User: I want to learn what makes a nanobody better against one target, starting from these two sequences, numbered sequentially along each chain.

Target, a GNAT family N-acetyltransferase from Streptomyces: MKNEPLSIPKSVRFVGLSERALRALADGDLAGGSAEAGVALDEHFVGERARWIFGYRADQLAKDPSAAPWITRAAVSEPDGVVVGDAGFHGPPDEAGMVEVGYTVVPGYRRQGYARAMLRALLVRAAAEPGVRTVRARIGSDNTASLASIEGFGFTRVGEQGNERDGLTIVFEVPADAIQGGAPQRGCESLPGAAPQVRPRGPIETEAARRLADALKNE
Starting nanobody: QVKLQESGGGLVQPGESLTLSCAVSVRISDLLRLGWYRQAPGKQREMVASINYRGITNYLDSVKGRFTVSRDNTKNTVKLQMNSLKPEDTAIYYCNAIEPRSHELYDYWGQGTQVTVSS

Co-folded model of the target and the binder:
Amino acid sequence: MKNEPLSIPKSVRFVGLSERALRALADGDLAGGSAEAGVALDEHFVGERARWIFGYRADQLAKDPSAAPWITRAAVSEPDGVVVGDAGFHGPPDEAGMVEVGYTVVPGYRRQGYARAMLRALLVRAAAEPGVRTVRARIGSDNTASLASIEGFGFTRVGEQGNERDGLTIVFEVPADAIQGGAPQRGCESLPGAAPQVRPRGPIETEAARRLADALKNE
Amino acid sequence: QVKLQESGGGLVQPGESLTLSCAVSVRISDLLRLGWYRQAPGKQREMVASINYRGITNYLDSVKGRFTVSRDNTKNTVKLQMNSLKPEDTAIYYCNAIEPRSHELYDYWGQGTQVTVSS
């Protein structure tokens, strides 16, 4: 470990997305979704893939309002007051106390430490929640930026899913009681958010992305 | 964590029926879409039938009216009923699932089950 202190990480706060906001975004209504959320959302929030996820989350919330504190929120940069992404858990903790994190940085704000800031905020939240025992992150084996973003938070590899042909996902977990304020790695090393640029997808990954787009275009 | 296991493939005569089944290791109510793809030798994998979280189905044109996709949330299974089978339906059939994340969609695949319709 280097003997220098870690650099000061970026900071974000979360803004909830109500069922009405999520449905507006799923319909492609950025202005309506922004008005409902009370912040100016980026056009990334009405991209084709985002619209499918937000429609799913709106229905999830309609069926189970107790999911609201767990699922997707807009992440706002605290110094700038600008929406830099979205983050949340997939839902409330399961019967074993596991929650799974997910986060996305708006393309124009990538490689500036916001992925780590969002993850840190989620980990702080998870450590404070009485029903949470474990935080899980599932990351594609070729997603270098996301793999870098979890470094130093105590995640360990606990499994994998899929295969190289169809896309391999690595499962990482950290016990909630091992989380200390969502602090970055102890030593002074390169921040994972400053890691190499996301590499272009290979042929297999590109095929998977095409299949996902095809699967969802009629919904 | 999401594992898919197909069953029900086999060798049949033209005009006969088969039912494919796919066991899913997670609650299928937590998945955005489930479906069936097929791949014949030397060809690209193609979507055959899908059913999303709202129950909306979609079918490849050449199988409409012959194939029916369904799901059972209690048994965590998705099925493909294939009627009036033709030699051109011969392929390896794969179960597919799409899992939503906060910002990304991930797909998962079974190992496949062979369906052969004799010519």
């Amino acid at each position: 470990m280097k003997n220098e202190p870690l650099s000061i990480p970026k900071s974000v706060r979360f803004v909830g997305l109500s069922e009405r906001a999520l449905r507006a975004l799923a319909d492609g209504d950025l202005a309506g979704g922004s008005a409902e959320a009370g912040v100016a959302l980026d056009e990334h929030f009405v991209g084709e893939r985002a619209r499918w996820i937000f429609g799913y989350r709106a229905d999830q919330l309609a069926k189970d309002p107790s999911a609201a504190p767990w699922i997707t929120r807009a992440a706002v940069s605290e110094p700038d007051g600008v929406v830099v992404g979205d983050a949340g858990f997939h839902g409330p903790p399961d019967e074993a106390g596991m929650v799974e994190v997910g986060y996305t940085v708006v393309p124009g704000y990538r490689r500036q430490g916001y992925a780590r800031a969002m993850l840190r905020a989620l980990l702080v939240r998870a450590a404070a929640e009485p029903g949470v025992r474990t935080v899980r992150a599932r990351i594609g084996s070729d997603n270098t930026a996301s793999l870098a973003s979890i470094e130093g938070f105590g995640f360990t590899r606990v499994g994998e899913q899929g295969n190289e042909r169809d896309g391999l996902t690595i499962v990482f977990e950290v016990p909630a009681d091992a989380i200390q304020g969502g602090a970055p790695q102890r030593g002074c090393e390169s921040l994972p958010g400053a890691a190499p640029q996301v590499r272009p997808r290979g042929p297999i990954e590109t095929e998977a992305a095409r299949r996902l787009a095809d699967a969802l275009k009629n919904e | 964590q999401v594992k898919l296991q197909e069953s029900g493939g086999g060798l049949v005569q033209p005009g006969e029926s088969l039912t494919l089944s796919c066991a899913v290791s997670v609650r299928i109510s937590d998945l955005l879409r489930l479906g069936w793809y097929r791949q014949a030798p030397g060809k690209q994998r193609e979507m055959v039938a899908s059913i999303n979280y709202r129950g909306i189905t979609n079918y490849l044109d050449s199988v409409k009216g012959r194939f029916t996709v369904s799901r059972d949330n209690t048994k965590n299974t998705v099925k493909l009923q294939m009627n009036s089978l033709k030699p051109e339906d011969t392929a390896i059939y794969y179960c597919n699932a799409i899992e939503p994340r906060s910002h990304e969609l991930y797909d998962y695949w079974g190992q496949g089950t062979q369906v052969t319709v004799s010519s």

How does the starting design sit?

Expert: All three binding loops of the nanobody take part. In CDR3, Leu105 sits among the target's Arg49, Trp52, Ile53 and Leu212, Glu99 forms a salt bridge with the target's Arg138, and Ser102 and His103 lie along the target's Gly102-Tyr103 strand. In CDR2, Tyr53 covers the target's Tyr56 and Arg54 pairs with its Asp59. In CDR1, Leu32 also leans on Tyr56. These structures are computed, and so is every outcome below: each comes from comparing how a structure prediction model scores the interfaces, not from a measurement.

User: Trial 1 makes two substitutions, Asn58Asp in CDR2 and Asp107Leu in CDR3. What happens?

Expert: Both old residues sit at the edge: Asn58 grazes the target's Asn218, and Asp107 grazes Asp166 and Ala208. Even so, predicted affinity falls sharply, and the starting sequence remains the working design. The model finds no placement it trusts for the variant, so there are no new contacts to read. Such slight old contacts don't explain so large a loss.

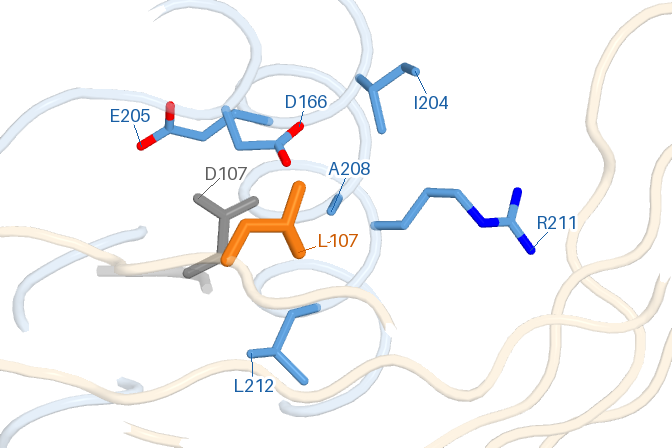
The binder's Asp107Leu near the target's Asp166, Ala208 and Leu212, with the old side chain gray, the new one orange and the target's residues blue. Here and below, any dashes link polar atoms that lie close in one sampled model; the text goes by what most predictions agree on, which may be fewer bonds.

User: Trial 2 is Ser102Met with His103Asn, both in CDR3. What do they replace?

Expert: Ser102 hydrogen-bonds through its side chain to the backbone of the target's Gly102 and Tyr103, while His103 rests on Gly102, Tyr103 and Thr104. The pair is predicted to bind worse, so the working design is unchanged. Its pose is too uncertain to show new contacts. One possible reason is that methionine cannot replace serine's hydrogen bonds, but the two substitutions aren't separated.

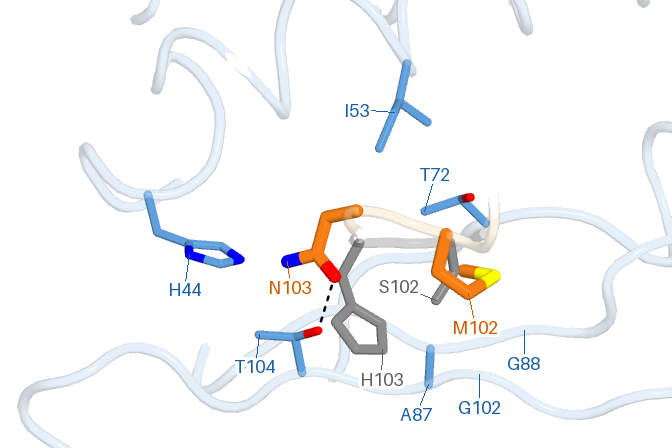
Ser102Met and His103Asn on the binder, beside the target's Thr72, Gly102 and Thr104.

User: Trial 3 keeps His103Asn but pairs it with Ser102Asn. Does a polar residue at 102 change the answer?

Expert: The starting contacts are the same as in trial 2. This pair is strongly disfavored by the calculation, more so than the methionine version, and it isn't carried forward. Again the model commits to no interface. With Asn103 common to both trials, asparagine looks the poorer choice at 102, which suggests that polarity alone isn't enough there.

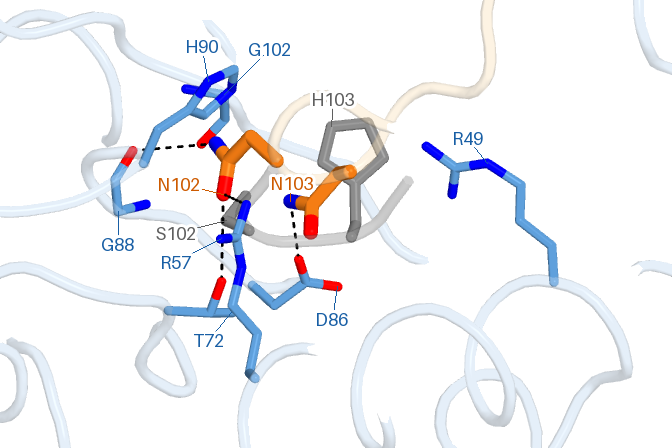
Ser102Asn and His103Asn on the binder, beside the target's Asp86, His90 and Gly102.

User: Trial 4 is a single substitution, Arg101Lys. Both side chains are positive, so does it matter?

Expert: Arg101 lies against the target's His90 and Arg138, close to the latter's like charge. With lysine, the modelled interaction gets weaker, and the working design stays put. No reliable new contacts emerge. Since charge is kept, the likely loss is arginine's broad, flat end group, which has more surface to lay on its neighbors.

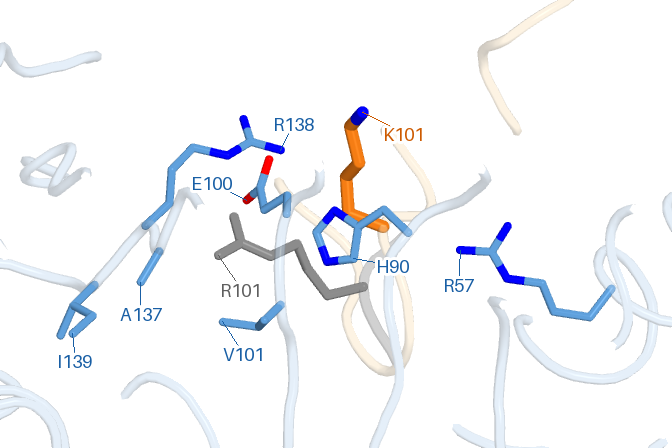
The binder's Arg101Lys beside the target's His90, Glu100 and Arg138.

User: Trial 5 combines Arg33Lys in CDR1 with Leu105Phe in CDR3. What did those two touch?

Expert: Arg33 rests on the target's Ala215 and Leu216, and Leu105 fills the space between Arg49, Trp52, Ile53 and Leu212. The double variant is predicted to bind far more weakly and is dropped. Its interface can't be placed with confidence. Phenylalanine may be too large for leucine's site, though Arg33Lys could share the blame.

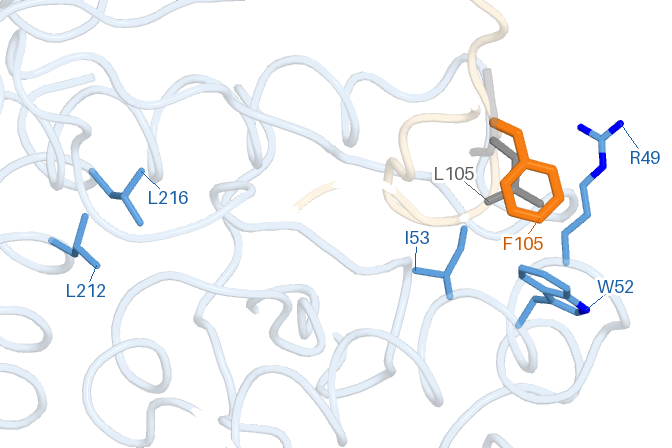
The binder's Leu105Phe among the target's Arg49, Trp52, Ile53 and Leu212.

User: Trial 6 puts two larger residues into CDR1, Ser29His and Leu31Trp. How do they fare?

Expert: Ser29 uses its backbone to hydrogen-bond the target's Tyr56, and Leu31 makes only marginal contact with that same residue. Predicted affinity drops a long way, so neither substitution is kept. The model offers no dependable pose. Added bulk may disturb this part of the loop, but the pair doesn't show which residue matters more.

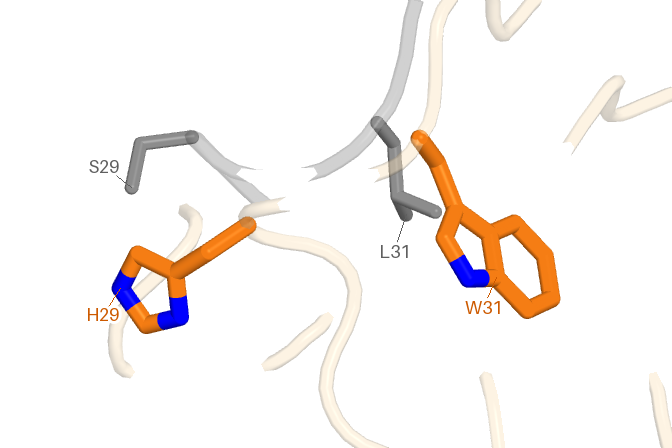
Ser29His and Leu31Trp on the binder, with no target residue close enough to be drawn.

User: Trial 7 joins Asn52His in CDR2 to Arg101Ile in CDR3. What is at stake?

Expert: Asn52 hydrogen-bonds to the target's Glu219, and Arg101 covers His90 and Arg138. The calculation heavily disfavors the pair, and the working design survives intact. No trustworthy contacts replace the old ones. Isoleucine, like lysine in trial 4, lacks arginine's flat end group, which may contribute; the share due to His52 is unknown.

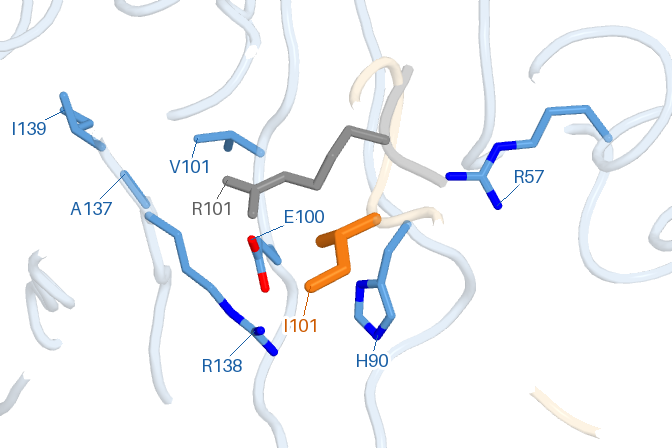
The binder's Arg101Ile beside the target's His90, Glu100 and Arg138.

User: Trial 8 is Arg54Met alone. What does Arg54 do?

Expert: It forms a salt bridge with the target's Asp59. Once it is methionine, the design is predicted to bind much worse, and arginine stays. The modelled pose is unreliable, but the chemistry is simple: methionine has no charge to pair with Asp59, which probably accounts for at least part of the loss.

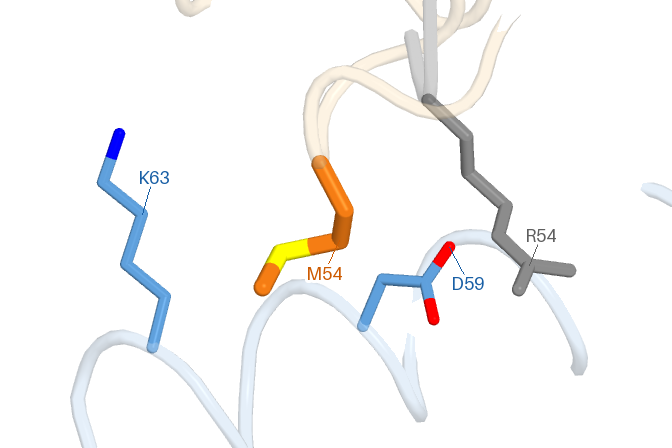
The binder's Arg54Met beside the target's Asp59 and Lys63.

User: Trial 9 makes Leu32Ile and Asn52Asp together. What changes?

Expert: Leu32 leans on the target's Tyr56, and Asn52 bonds to Glu219. The modelled interaction gets stronger, so both substitutions enter the working design. Ile32 now touches Trp52 as well as Tyr56, whereas Asp52 has no steady partner. Asp30's backbone bond to Tyr56 and Ile98's contact with Leu212 disappear. The extra nonpolar contact from Ile32 may help, but the gain belongs to the pair.

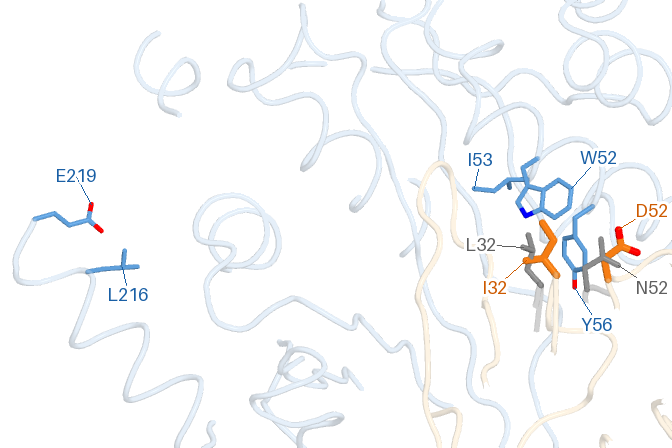
Leu32Ile and Asn52Asp on the binder, near the target's Trp52, Tyr56 and Glu219.

User: Trial 10 tries His103Gln on that new working design. What is His103 touching now?

Expert: It hydrogen-bonds to the target's Asp86 and rests on His44, Ala50, Asp86 and Thr104. Predicted affinity is essentially unchanged, so histidine is retained. In a shifted pose, Gln103 bonds to His44 and Asp86, its backbone bonds to Arg49, and it also touches Phe54 and Thr104. Both side chains are polar and can bond to Asp86, which may be why the swap is neutral.

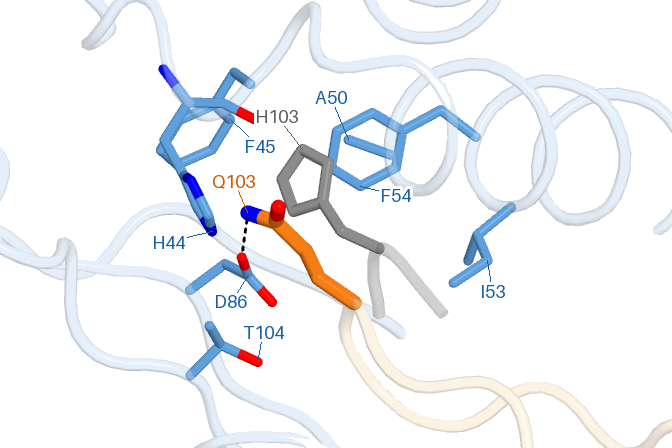
The binder's His103Gln near the target's His44, Asp86 and Thr104.

User: Trial 11 is Ser102Pro. Serine is hydrogen-bonding there, isn't it?

Expert: Yes, to the target's Asp86 and Thr104, while touching Gly102 and Tyr103. Yet with proline the design is predicted to bind better, and Pro102 joins the working design. The pose shifts, and Pro102 lies against Phe89, His90, Glu100, Val101 and Gly102. Asp52 and Tyr53 reach Trp52, and Gln1 bonds to Gly162's backbone, while Arg101 loses its salt bridge with Glu100 and His103 its bond to Asp86. Broader nonpolar contact at 102 probably outweighs the lost bonds.

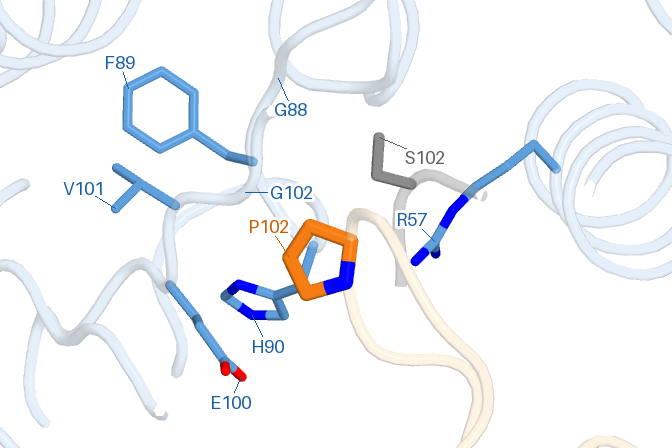
The binder's Ser102Pro against the target's Phe89, His90, Val101 and Gly102.

User: Trial 12 makes Tyr53Ala in CDR2 and Pro100Leu in CDR3. What would they remove?

Expert: Tyr53 covers the target's Trp52, Gly55, Tyr56 and Asp59, and its side chain bonds to the backbone of Gly55 and Tyr56. Pro100 touches Tyr56, with a backbone bond to Arg57. The pair is predicted to bind far worse and goes no further. The model can't settle the new interface. Alanine lacks tyrosine's ring and hydroxyl, a likely cost, though Leu100 may add to it.

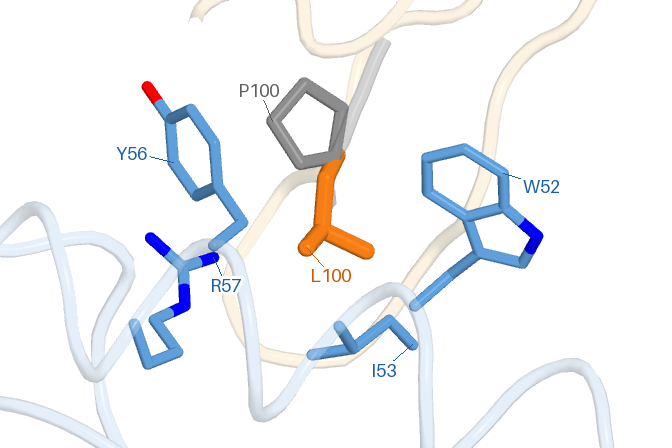
The binder's Pro100Leu, laid onto the earlier design's pose, near the target's Trp52, Tyr56 and Arg57.

User: Trial 13 returns position 32 to leucine with Ile32Leu and adds Pro100Ile. Is that any different?

Expert: Ile32 touches the target's Trp52 and Tyr56; Pro100 has the contacts just described. The calculation sees no real difference, so Ile32 and Pro100 stay. Leu32 keeps both contacts, and Ile100 touches Ile53 and Tyr56 but loses the backbone bond to Arg57. Tyr53 gains a bond to Asp59 but leaves Trp52 and Gly55. Similar nonpolar side chains seem interchangeable here, at least as a pair.

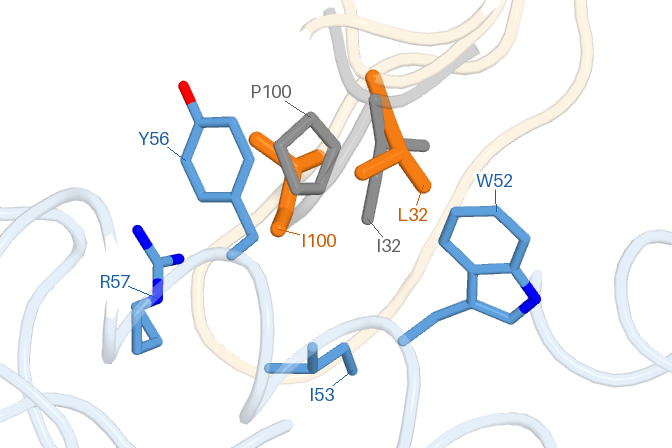
Ile32Leu and Pro100Ile on the binder, near the target's Trp52, Ile53 and Tyr56.

User: Trial 14 pairs Arg54Lys with Tyr106Phe. Both look conservative. Are they?

Expert: Arg54 now only brushes the target's Trp52, while Tyr106's side chain bonds to Gly167's backbone. Despite the mild chemistry, predicted affinity falls steeply, and the working design is kept. Lys54 just grazes Asp59; Phe106 touches Arg138 and Thr169. Gln1's bond to Gly162 and the contacts of Asp52 and Tyr53 with Trp52 are lost. Phenylalanine has no hydroxyl to make Tyr106's bond, a plausible part of the loss.

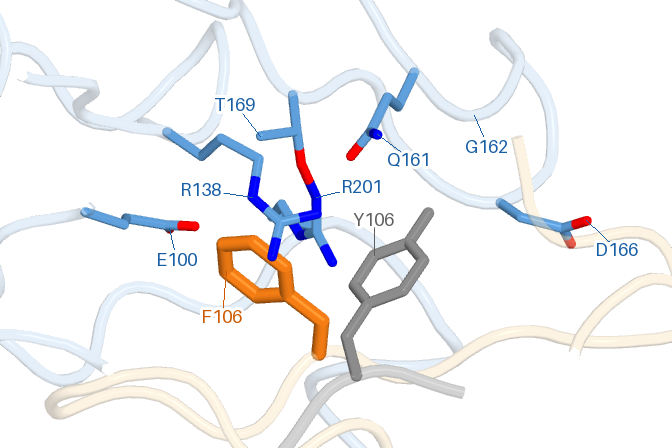
The binder's Tyr106Phe near the target's Arg138, Asp166 and Thr169.

User: Trial 15 tests Asp52Ser by itself. Does Asp52 matter?

Expert: Its one listed contact is with the target's Trp52. Serine is nevertheless strongly disfavored by the calculation, so Asp52 remains. The pose shifts and Ser52 finds no steady partner. Serine is smaller and uncharged, but losing one contact doesn't explain a drop this large.

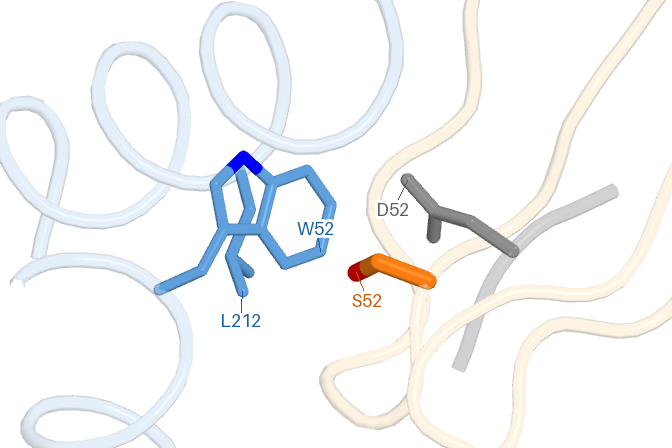
The binder's Asp52Ser near the target's Trp52 and Leu212.

User: Trial 16 brings back His103Gln, this time with Glu104Gln. What happens?

Expert: His103 rests on the target's Gly102 and Tyr103, and Glu104 makes faint contact with Arg49 and Ile53. The pair is predicted to bind more tightly, and both glutamines enter the working design. Gln103 bonds to Thr72 and Asp86 and touches Ala87, Gly102 and Tyr103; Gln104 meets Thr104. Ile32 gains Ile53, Arg101 gains Thr169, and Pro102's backbone bonds to Arg57, replacing the backbone bonds from Pro100 and Arg101. Gln103's new polar bonds may help, but the pair shares the credit.

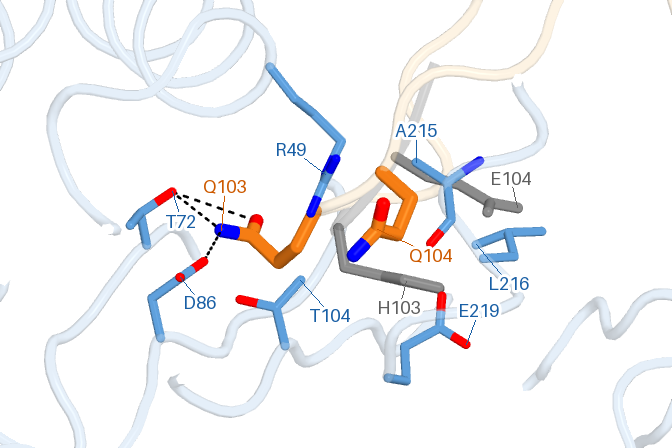
His103Gln and Glu104Gln on the binder, near the target's Thr72, Asp86 and Thr104.

User: Trial 17 is Arg54Ala with Leu105Tyr. What do they disturb?

Expert: Arg54 barely reaches the target's Trp52, but Leu105 is enclosed by Arg49, Trp52 and Ile53. The variant is predicted to bind much more weakly, and the working design stands. Its contacts can't be read reliably. Tyrosine, like phenylalanine in trial 5, is larger than leucine and may not fit, though each came with a partner.

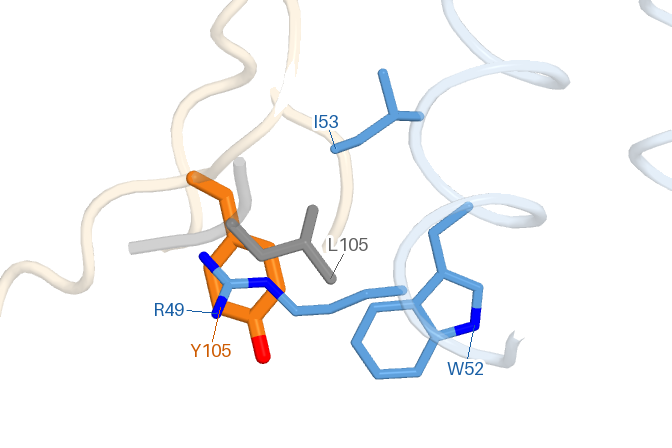
The binder's Leu105Tyr among the target's Arg49, Trp52 and Ile53.

User: Which design is best overall, and what does this target want from a binder?

Expert: The best is the working design left by trial 16, carrying Leu32Ile, Asn52Asp, Ser102Pro, His103Gln and Glu104Gln. It is predicted to bind far better than the start, though whether it really binds is unknown.

Best design: QVKLQESGGGLVQPGESLTLSCAVSVRISDLIRLGWYRQAPGKQREMVASIDYRGITNYLDSVKGRFTVSRDNTKNTVKLQMNSLKPEDTAIYYCNAIEPRPQQLYDYWGQGTQVTVSS

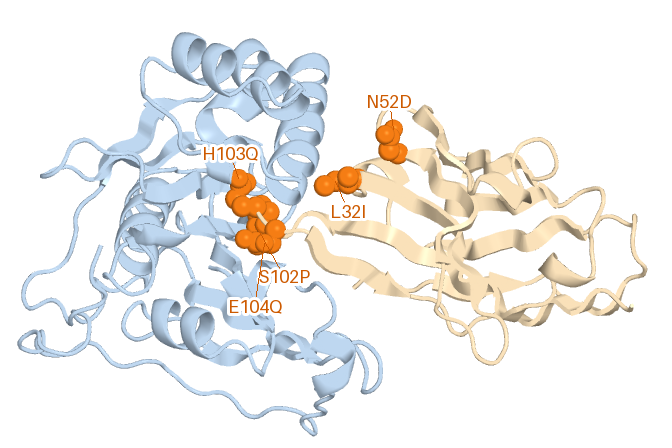
The whole complex, with the target pale blue, the binder pale orange and the changed side chains as orange spheres.

The predictions favor a compact nonpolar core against the target's Trp52, Ile53 and Tyr56. Leucine suits position 105; phenylalanine and tyrosine both appear in losing pairs, so larger rings there are a risk. Isoleucine or leucine seems to serve at 32. Tyr53 is best kept for its ring and polar bonds, though alanine was tried only alongside another change.

Along the target's strands, proline at 102 is the clearest single gain. Beside it, glutamine at 103 matches histidine alone and does better together with Gln104, while asparagine at 103 appears only in losing pairs. Arg101 should stay: lysine alone weakens the prediction, and isoleucine fails in a pair.

Charge and polarity matter at the rim. Glu99 faces the target's Arg138 and was never varied. Replacing Arg54 with methionine is costly on its own, and Asp52 is clearly preferred to serine, for reasons the contacts don't fully show. Tyr106 probably needs its hydroxyl. Above all, a mild-looking substitution, or one at a residue with few contacts, shouldn't be assumed safe.